# Nanobody mutations against HU-beta/integration host factor subunit alpha

The target was bacterial DNA-binding protein HU-beta/integration host factor subunit alpha.

Target sequence: MTKRDLVVKIARETGFIQNDVAEVVQKTLDYIAQDLIEGHTIELRNFGVFEIKVRKSRKGRNPNQPKNEVIIPERAVVKFRAGKELKEAVEQLDPTQFK

Starting nanobody: QVQLQESGGGLVQAGGSLRLSCAVSGSISSIDSVGWYRQAPGKQREFVASISSDGITNYRDSVKGRFTISRDNAKNTVYLQMNSLKPEDTAVYYCNAQTEIDADYVRWEDYWGQGTQVTVSS

Backbone model:
């Protein structure tokens, strides 16, 4: 499902004009992104939490030159943590279909 | 560059029928969806029905089973057949066309007709 598919689906279900839905959807994503870039946590009650997590440095290898080790420095990453209802619903899936 | 002209409104008794027409002209190939909206005095405009370019229809719950939207591609005209009309269906009915202008940035443009009055007397 793409952003376009989501907008079309919401517009059809609500009767709202597609471009108005698109604007609301895009602004929602833009503000989430802006807060994350500023190092803030975003809590969306009954959905989940977007937060910044630091990943530790580690050693890696260039796939084209596997004998040469490189250092992958510590870095900030975005992490999503599902809320309880979403987590419990996803746990109903058959995990073998994702292996 | 899409023009819309509504017709078919009027005064009808409760339980009666009307058929609204929306003639579409201009840049027709870019139209993604055509629909009907209505606005009663002092109320917000509300969705009534729509038909997409691939023929998918959608209806407001309060009109399901009473109203039917359809398209005649040869005439570039969208119809709203309104049966079992009720006084609460009284409103100005507007045709709306929505055109996709940028799929990559997820953008549409919408066009409106002038409206046609529907009055349902009890």
């Amino acid at each position: 499902m793409t952003k376009r598919d989501l907008v079309v689906k919401i517009a059809r279900e609500t009767g709202f004009i597609q471009n108005d839905v698109a604007e609301v959807v895009q602004k929602t994503l833009d503000y989430i992104a802006q807060d994350l870039i500023e190092g803030h946590t975003i809590e969306l009650r009954n959905f989940g939490v977007f937060e910044i997590k630091v990943r530790k440095s580690r050693k890696g290898r260039n796939p084209n030159q596997p004998k040469n080790e490189v250092i992958i420095p510590e870095r900030a990453v975005v992490k999503f943590r599902a809320g309880k209802e979403l987590k419990e619903a996803v746990e109903q899936l058959d995990p073998t279909q994702f292996k | 560059q899409v023009q819309l002209q509504e017709s078919g409104g009027g005064l009808v008794q409760a339980g009666g029928s009307l058929r609204l027409s929306c003639a579409v002209s201009g840049s027709i190939s870019s139209i993604d969806s055509v629909g009907w909206y209505r606005q009663a005095p002092g109320k917000q405009r509300e969705f009534v029905a729509s038909i997409s370019s691939d023929g998918i229809t959608n209806y407001r719950d309060s009109v399901k089973g009473r109203f039917t939207i359809s398209r005649d591609n040869a005439k570039n005209t969208v119809y709203l057949q309104m049966n079992s009309l009720k006084p609460e269906d009284t409103a100005v009915y507007y045709c709306n066309a929505q055109t996709e202008i940028d799929a990559d940035y997820v953008r549409w443009e919408d066009y409106w007709g002038q409206g046609t009055q529907v009055t349902v007397s009890s």

All structures and outcomes here were predicted computationally, and none was verified in the laboratory.

## Trial 1: W108S + D110I

With W108S + D110I, predicted affinity fell sharply from that of the starting nanobody. In the binder's CDR3, Trp108 had lain against target Arg4, Val7, Val8, Gln18, Asn19 and Ala22, and Asp110 against target Ile17. The mutant could not be placed reliably. Serine was probably too small to cover the patch under the indole ring, although either mutation could have contributed. The starting nanobody remained the working design.

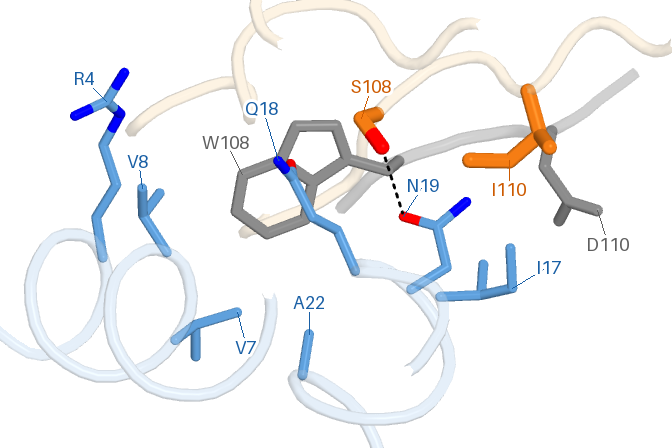
W108S + D110I near target Val7, Ile17 and Gln18, with old side chains gray, new ones orange and target residues blue. The close-ups each come from a single predicted structure, whose polar contacts are dashed; the text goes by what most predictions agree on, which may be fewer bonds.

## Trial 2: N58D + V106L

N58D + V106L underperformed heavily in silico and was dropped. Binder Asn58 in CDR2 had hydrogen-bonded to the backbone of target Arg12, while binder Val106 had rested on target Lys3, Arg4 and Val7. No dependable complex emerged. Aspartate lacks asparagine's side-chain hydrogen-bond donor and leucine needs more room than valine, so both were plausible causes.

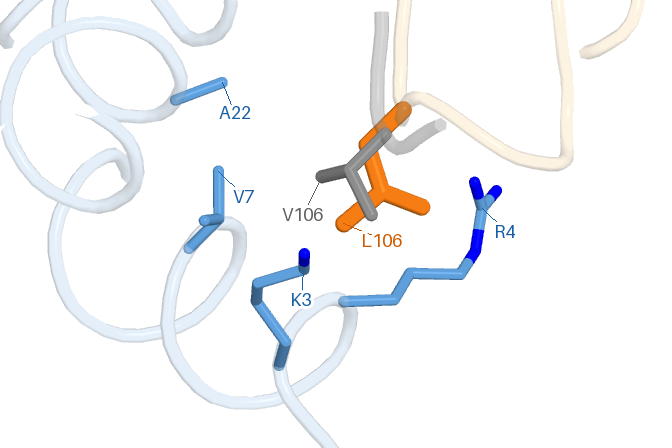
V106L beside target Lys3, Arg4, Val7 and Ala22.

## Trial 3: N58Y + Q98V

Predicted affinity fell steeply with N58Y + Q98V, and the working design stayed as it was. Binder Gln98 in CDR3 had packed against target Ile17 and Gln18, hydrogen-bonding to both the backbone and side chain of Gln18. A valine side chain cannot make such bonds, and tyrosine may have disrupted the bond to target Arg12, but the mutant's position was too uncertain to tell.

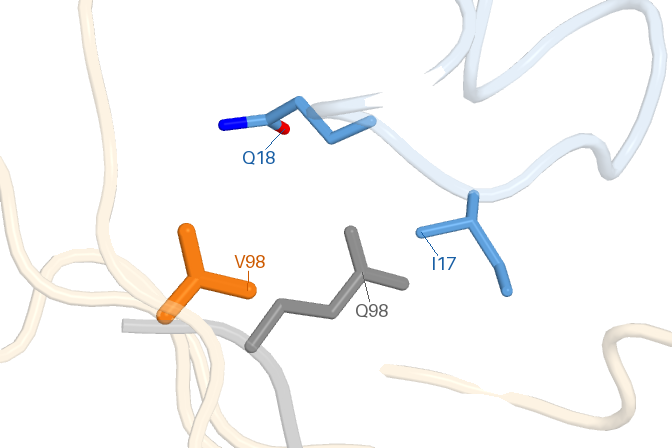
Q98V next to target Ile17 and Gln18.

## Trial 4: S33I + A103R

S33I + A103R outperformed the starting nanobody in silico and became the working design. Binder position 33 in CDR1 only grazed target Gln18, before and after. In CDR3, Ala103 had made no lasting contact, whereas Arg103 reached target Arg4 and packed against it. This brought two positive charges close together, but arginines can stack, and the added packing may have outweighed the repulsion.

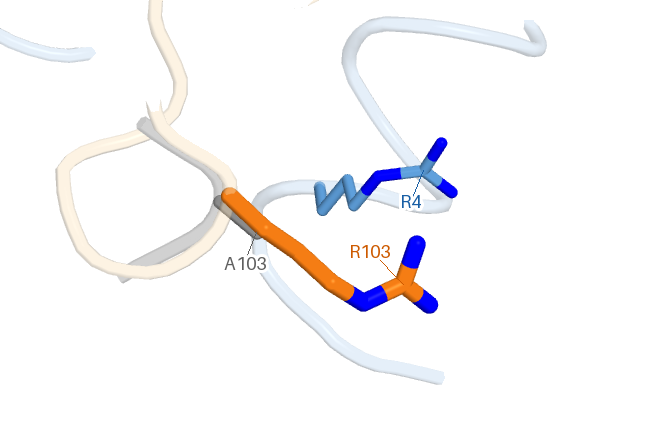
A103R alongside target Arg4.

## Trial 5: I56W + R107L

I56W + R107L left predicted affinity about level and was not kept. Binder Ile56 had only brushed target Arg12, while the larger Trp56 lay against Arg12 and Glu13. Binder Asn58 also gained a hydrogen bond to the backbone of target Glu13, and position 107 stayed at the fringe of target Asn19. The contacts did not explain why the extra interactions brought no benefit.

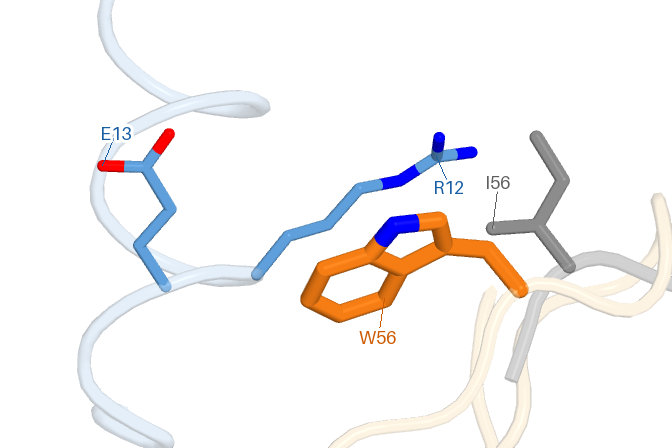
I56W by target Arg12 and Glu13.

## Trial 6: D32N + I56Y

Predicted affinity rose with D32N + I56Y, and both mutations joined the working design. Binder Asp32 had engaged target Arg4 and Gln18 in the starting nanobody but by now had no stable partner. The neutral Asn32 hydrogen-bonded to Gln18.

Binder Tyr56 settled against target Arg12, plausibly because a flat ring suits arginine's planar end. Binder Ile33 also came to rest on Arg12, and binder Asn58 bonded to the backbone of target Glu13. The gain could not be assigned to either mutation alone.

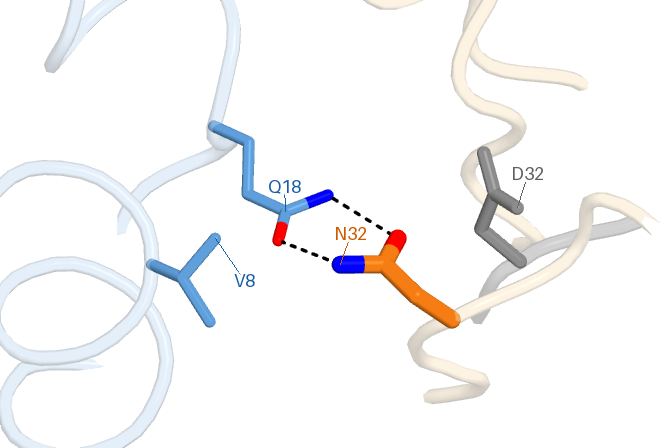
D32N near target Val8 and Gln18.

## Trial 7: N58H + W108Y

N58H + W108Y roughly matched the working design in silico and was not adopted. Binder His58 packed along target Arg12, Glu13 and Thr14, keeping the hydrogen bond to the Glu13 backbone but losing the one to Arg12. Binder Tyr108 gave up target Arg4 and Val8 yet covered Val7, Gln18, Asn19 and Ala22, while binder Val106 picked up target Lys3. A smaller aromatic ring at 108 appeared tolerable.

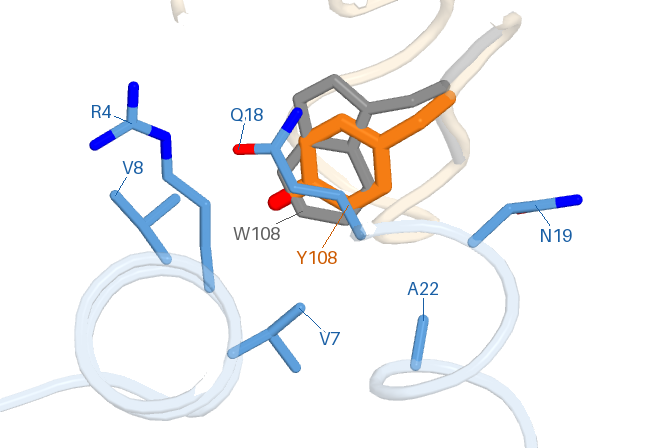
W108Y among target Arg4, Val7, Val8, Gln18, Asn19 and Ala22.

## Trial 8: N32R + R103N

N32R + R103N brought a large fall in predicted affinity and was discarded. Binder Asn32 had supplied a hydrogen bond to target Gln18, and binder Arg103 had leaned on target Arg4. With both replaced, no trustworthy binding arrangement was found. The binder's net charge was unchanged, which suggested that the placement of these side chains mattered more than their total charge.

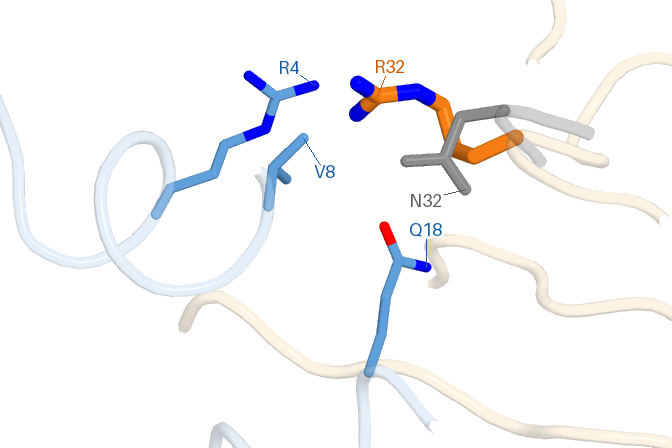
N32R with target Arg4, Val8 and Gln18.

## Trial 9: N32F + V106I

In silico, N32F + V106I underperformed by a wide margin, so neither mutation was retained. Binder Phe32 touched target Val8 but could not replace asparagine's hydrogen bond to Gln18. Binder Ile106 met target Lys3 and Arg4, where valine had met Arg4 and Val7. The new packing apparently did not make up for the lost polar bond, the lost contact with Val7, or both.

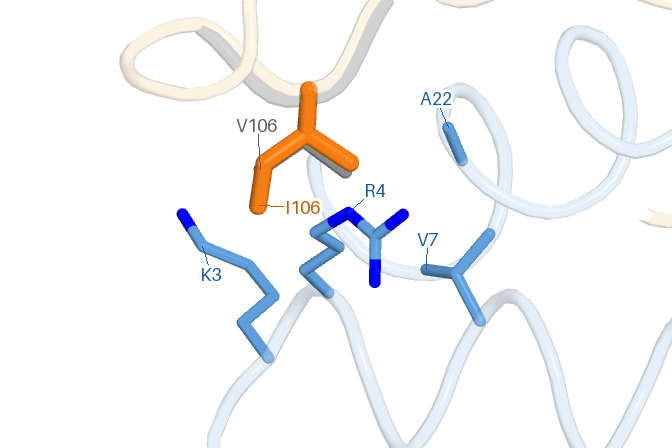
V106I beside target Lys3, Arg4, Val7 and Ala22.

## Trial 10: Y56N + R103W

Predicted affinity fell with Y56N + R103W, and the pair was set aside. Binder Tyr56 and Arg103 had lain against target Arg12 and Arg4, respectively, but neither replacement held a consistent contact. The losses spread: binder Ile33 left target Arg12, binder Gln98 lost a hydrogen bond to target Gln18, and binder Trp108 left target Val8. One or both of the replaced residues may have helped seat the wider interface.

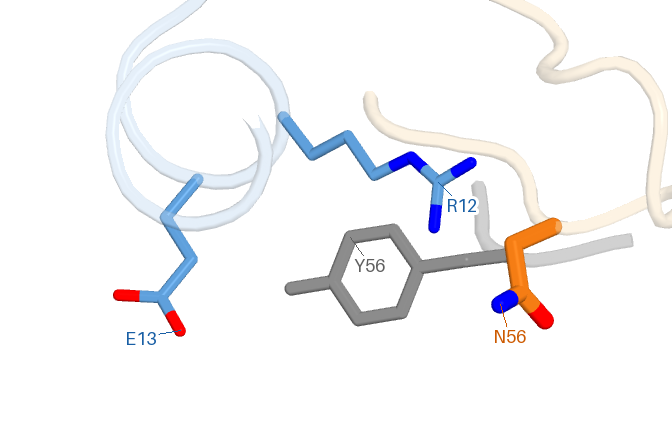
Y56N near target Arg12 and Glu13.

## Trial 11: I33N + D110Y

I33N + D110Y greatly underperformed the working design in silico and went no further. Binder Ile33 had packed against target Arg12, and binder Asp110 against target Ile17. The mutant's placement was too doubtful to read new contacts from it. Losing a nonpolar surface at 33 or crowding position 110 with a ring could each have been responsible.

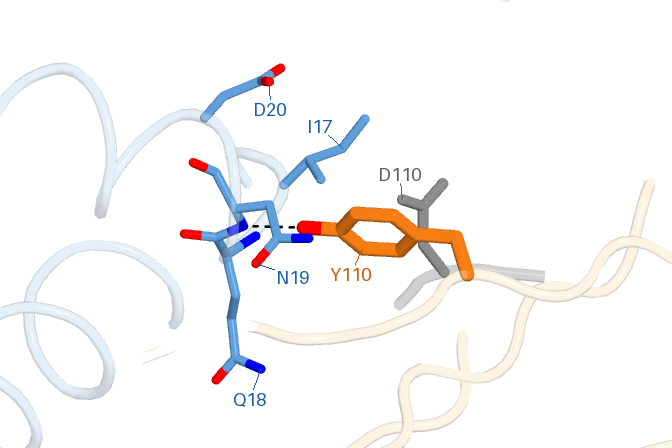
D110Y by target Ile17, Gln18, Asn19 and Asp20.

## Trial 12: R107K + W108F

With R107K + W108F, predicted affinity rose, and the mutant became the working design. Binder Lys107, like the arginine before it, hardly reached target Asn19. Binder Phe108 packed against target Val7, Val8, Gln18, Asn19 and Ala22, giving up tryptophan's contact with Arg4 and its backbone hydrogen bond to Asn19. Binder Val106 regained target Lys3. The compact nonpolar ring may have fitted this partly hydrophobic patch better, although W108F was never tested alone.

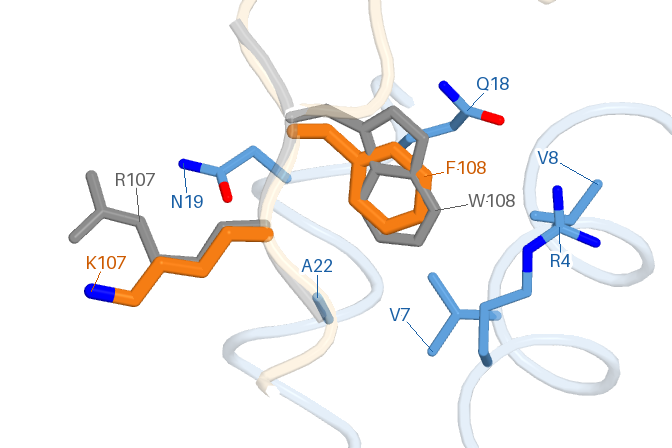
R107K + W108F with target Arg4, Val7, Val8, Gln18, Asn19 and Ala22.

## Trial 13: V34I + Y105K

Predicted affinity was essentially unchanged by V34I + Y105K, and the working design stood. Neither binder position 34 in CDR1 nor 105 in CDR3 made a persistent contact with the target, before or after. That probably explained why even exchanging an aromatic ring for a positive charge had so little effect.

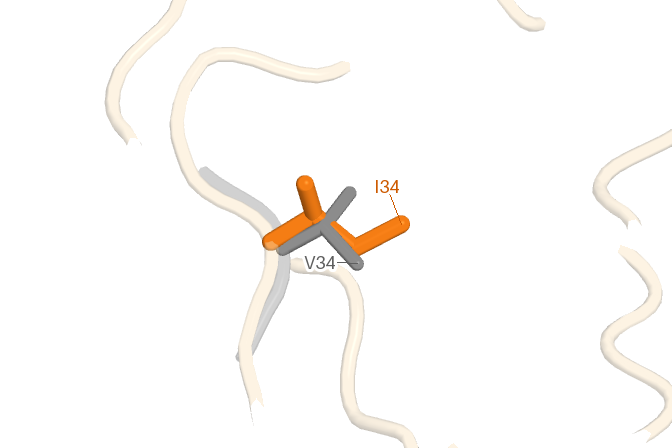
V34I, with no target residue near enough to be drawn.

## Trial 14: Y56S + F108L

Y56S + F108L underperformed severely in silico and was rejected. It removed the binder ring resting on target Arg12 together with the one covering target Val7, Val8, Gln18, Asn19 and Ala22. No convincing complex was obtained. Serine offers little packing surface and leucine lacks a flat face, so both sites may have suffered.

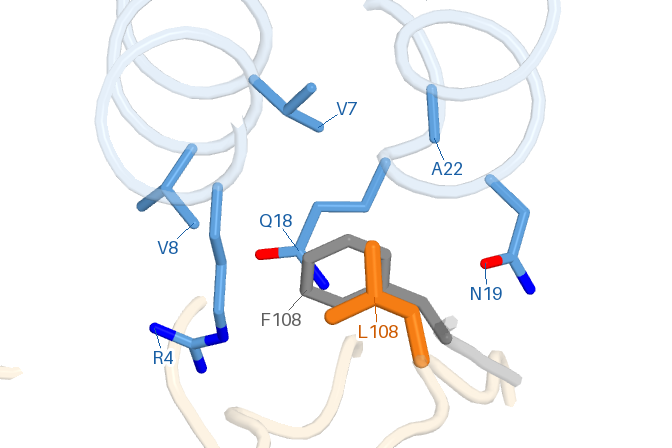
F108L among target Val7, Val8, Gln18, Asn19 and Ala22.

## Trial 15: R103G + F108I

After R103G + F108I, predicted affinity fell far below that of the working design, which was kept. Binder Gly103 lost the contact with target Arg4. Binder Ile108 held only target Gln18 and Asn19, leaving the nonpolar Val7, Val8 and Ala22.

Binder Ile33 gained contact with target Gln18, but binder Gln98 lost a hydrogen bond to it, and binder Val106 came away from target Lys3 and Arg4. Together the mutations seemed to loosen much of CDR3.

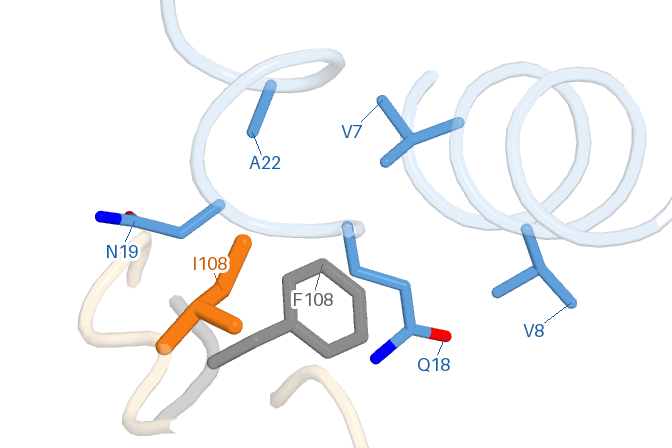
F108I near target Val7, Val8, Gln18, Asn19 and Ala22.

## Trial 16: I33E + R103Q

I33E + R103Q lowered predicted affinity sharply and was not carried forward. Binder Glu33 replaced packing against target Arg12 with a salt bridge, while binder Gln103 no longer engaged target Arg4. The charges looked better matched, yet binder Asn58 and Gln98 lost hydrogen bonds to target Glu13 and Gln18, respectively, and binder Phe108 lost target Val8. Better charge pairing apparently could not offset a poorer fit.

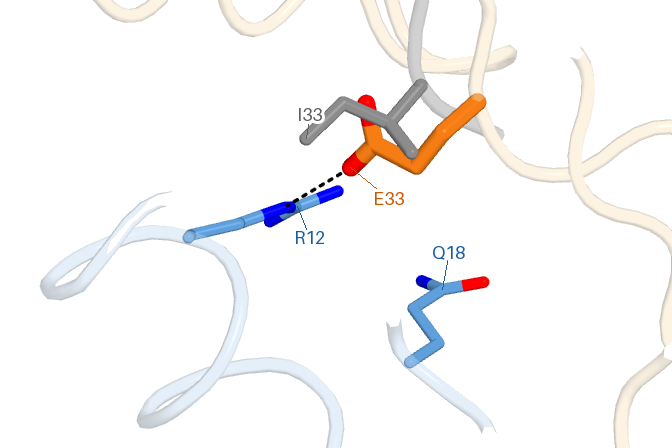
I33E next to target Arg12 and Gln18.

## Trial 17: E100M + D110W

E100M + D110W strongly underperformed in silico, leaving the working design in place. Binder Glu100 had packed against target Arg4 and formed a salt bridge with it, which neutral methionine cannot do. Tryptophan also added considerable bulk where binder Asp110 had touched target Ile17. Either mutation could have hurt, and the mutant had no reliable orientation on the target.

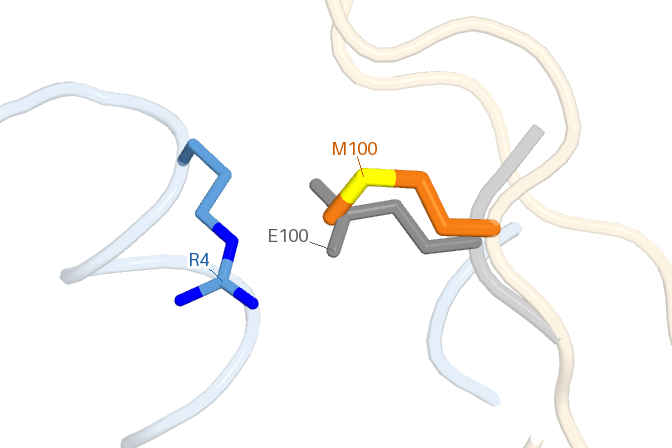
E100M near target Arg4, with the variant laid onto the earlier design's pose.

## The resulting design

The best design came from trial 12 and carried D32N + S33I + I56Y + A103R + R107K + W108F. It far outperformed the starting nanobody in silico, and its interface was predicted with moderate confidence.

Final nanobody: QVQLQESGGGLVQAGGSLRLSCAVSGSISSINIVGWYRQAPGKQREFVASISSDGYTNYRDSVKGRFTISRDNAKNTVYLQMNSLKPEDTAVYYCNAQTEIDRDYVKFEDYWGQGTQVTVSS

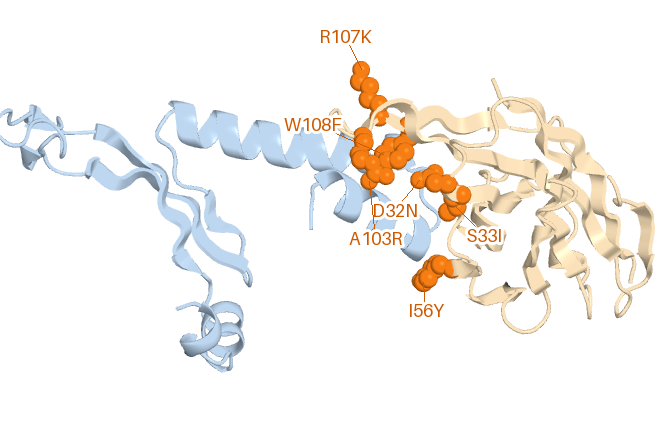
The whole final complex, with the target pale blue, the binder pale orange and side chains that differ from the start as orange spheres.

## What the predictions favored

Because mutations came in pairs, preferences at single positions remained inferences. The predictions favored an aromatic ring at binder position 108 over target Val7, Val8 and Ala22, with phenylalanine in the best design. Nearby, target Arg4 was held by an acid at binder position 100, a compact valine at 106 and, despite its charge, arginine at 103.

Target Gln18 was best served by hydrogen-bonding amides, binder Asn32 and Gln98. Around target Arg12, the favored binder combined nonpolar Ile33, aromatic Tyr56, a salt bridge from Asp54 and hydrogen bonds from Asn58 to the target backbone, with histidine also tolerated at 58. The target loop containing Gly15 and Ile17 rested against binder Asp110 and the framework aromatics Tyr37, Phe47 and Trp112; those aromatics were never varied.

The predictions disfavored variants with a nonaromatic residue at 108, a large hydrophobic one at 110, a bulky one at 32 or a small polar one at 56. The same held for those that enlarged Val106, made position 33 polar again, or gave up Gln98, Glu100 or Arg103. Overall, they favored preserving close packing and the hydrogen bonds to target Gln18 over simply adding bulk or opposite charge.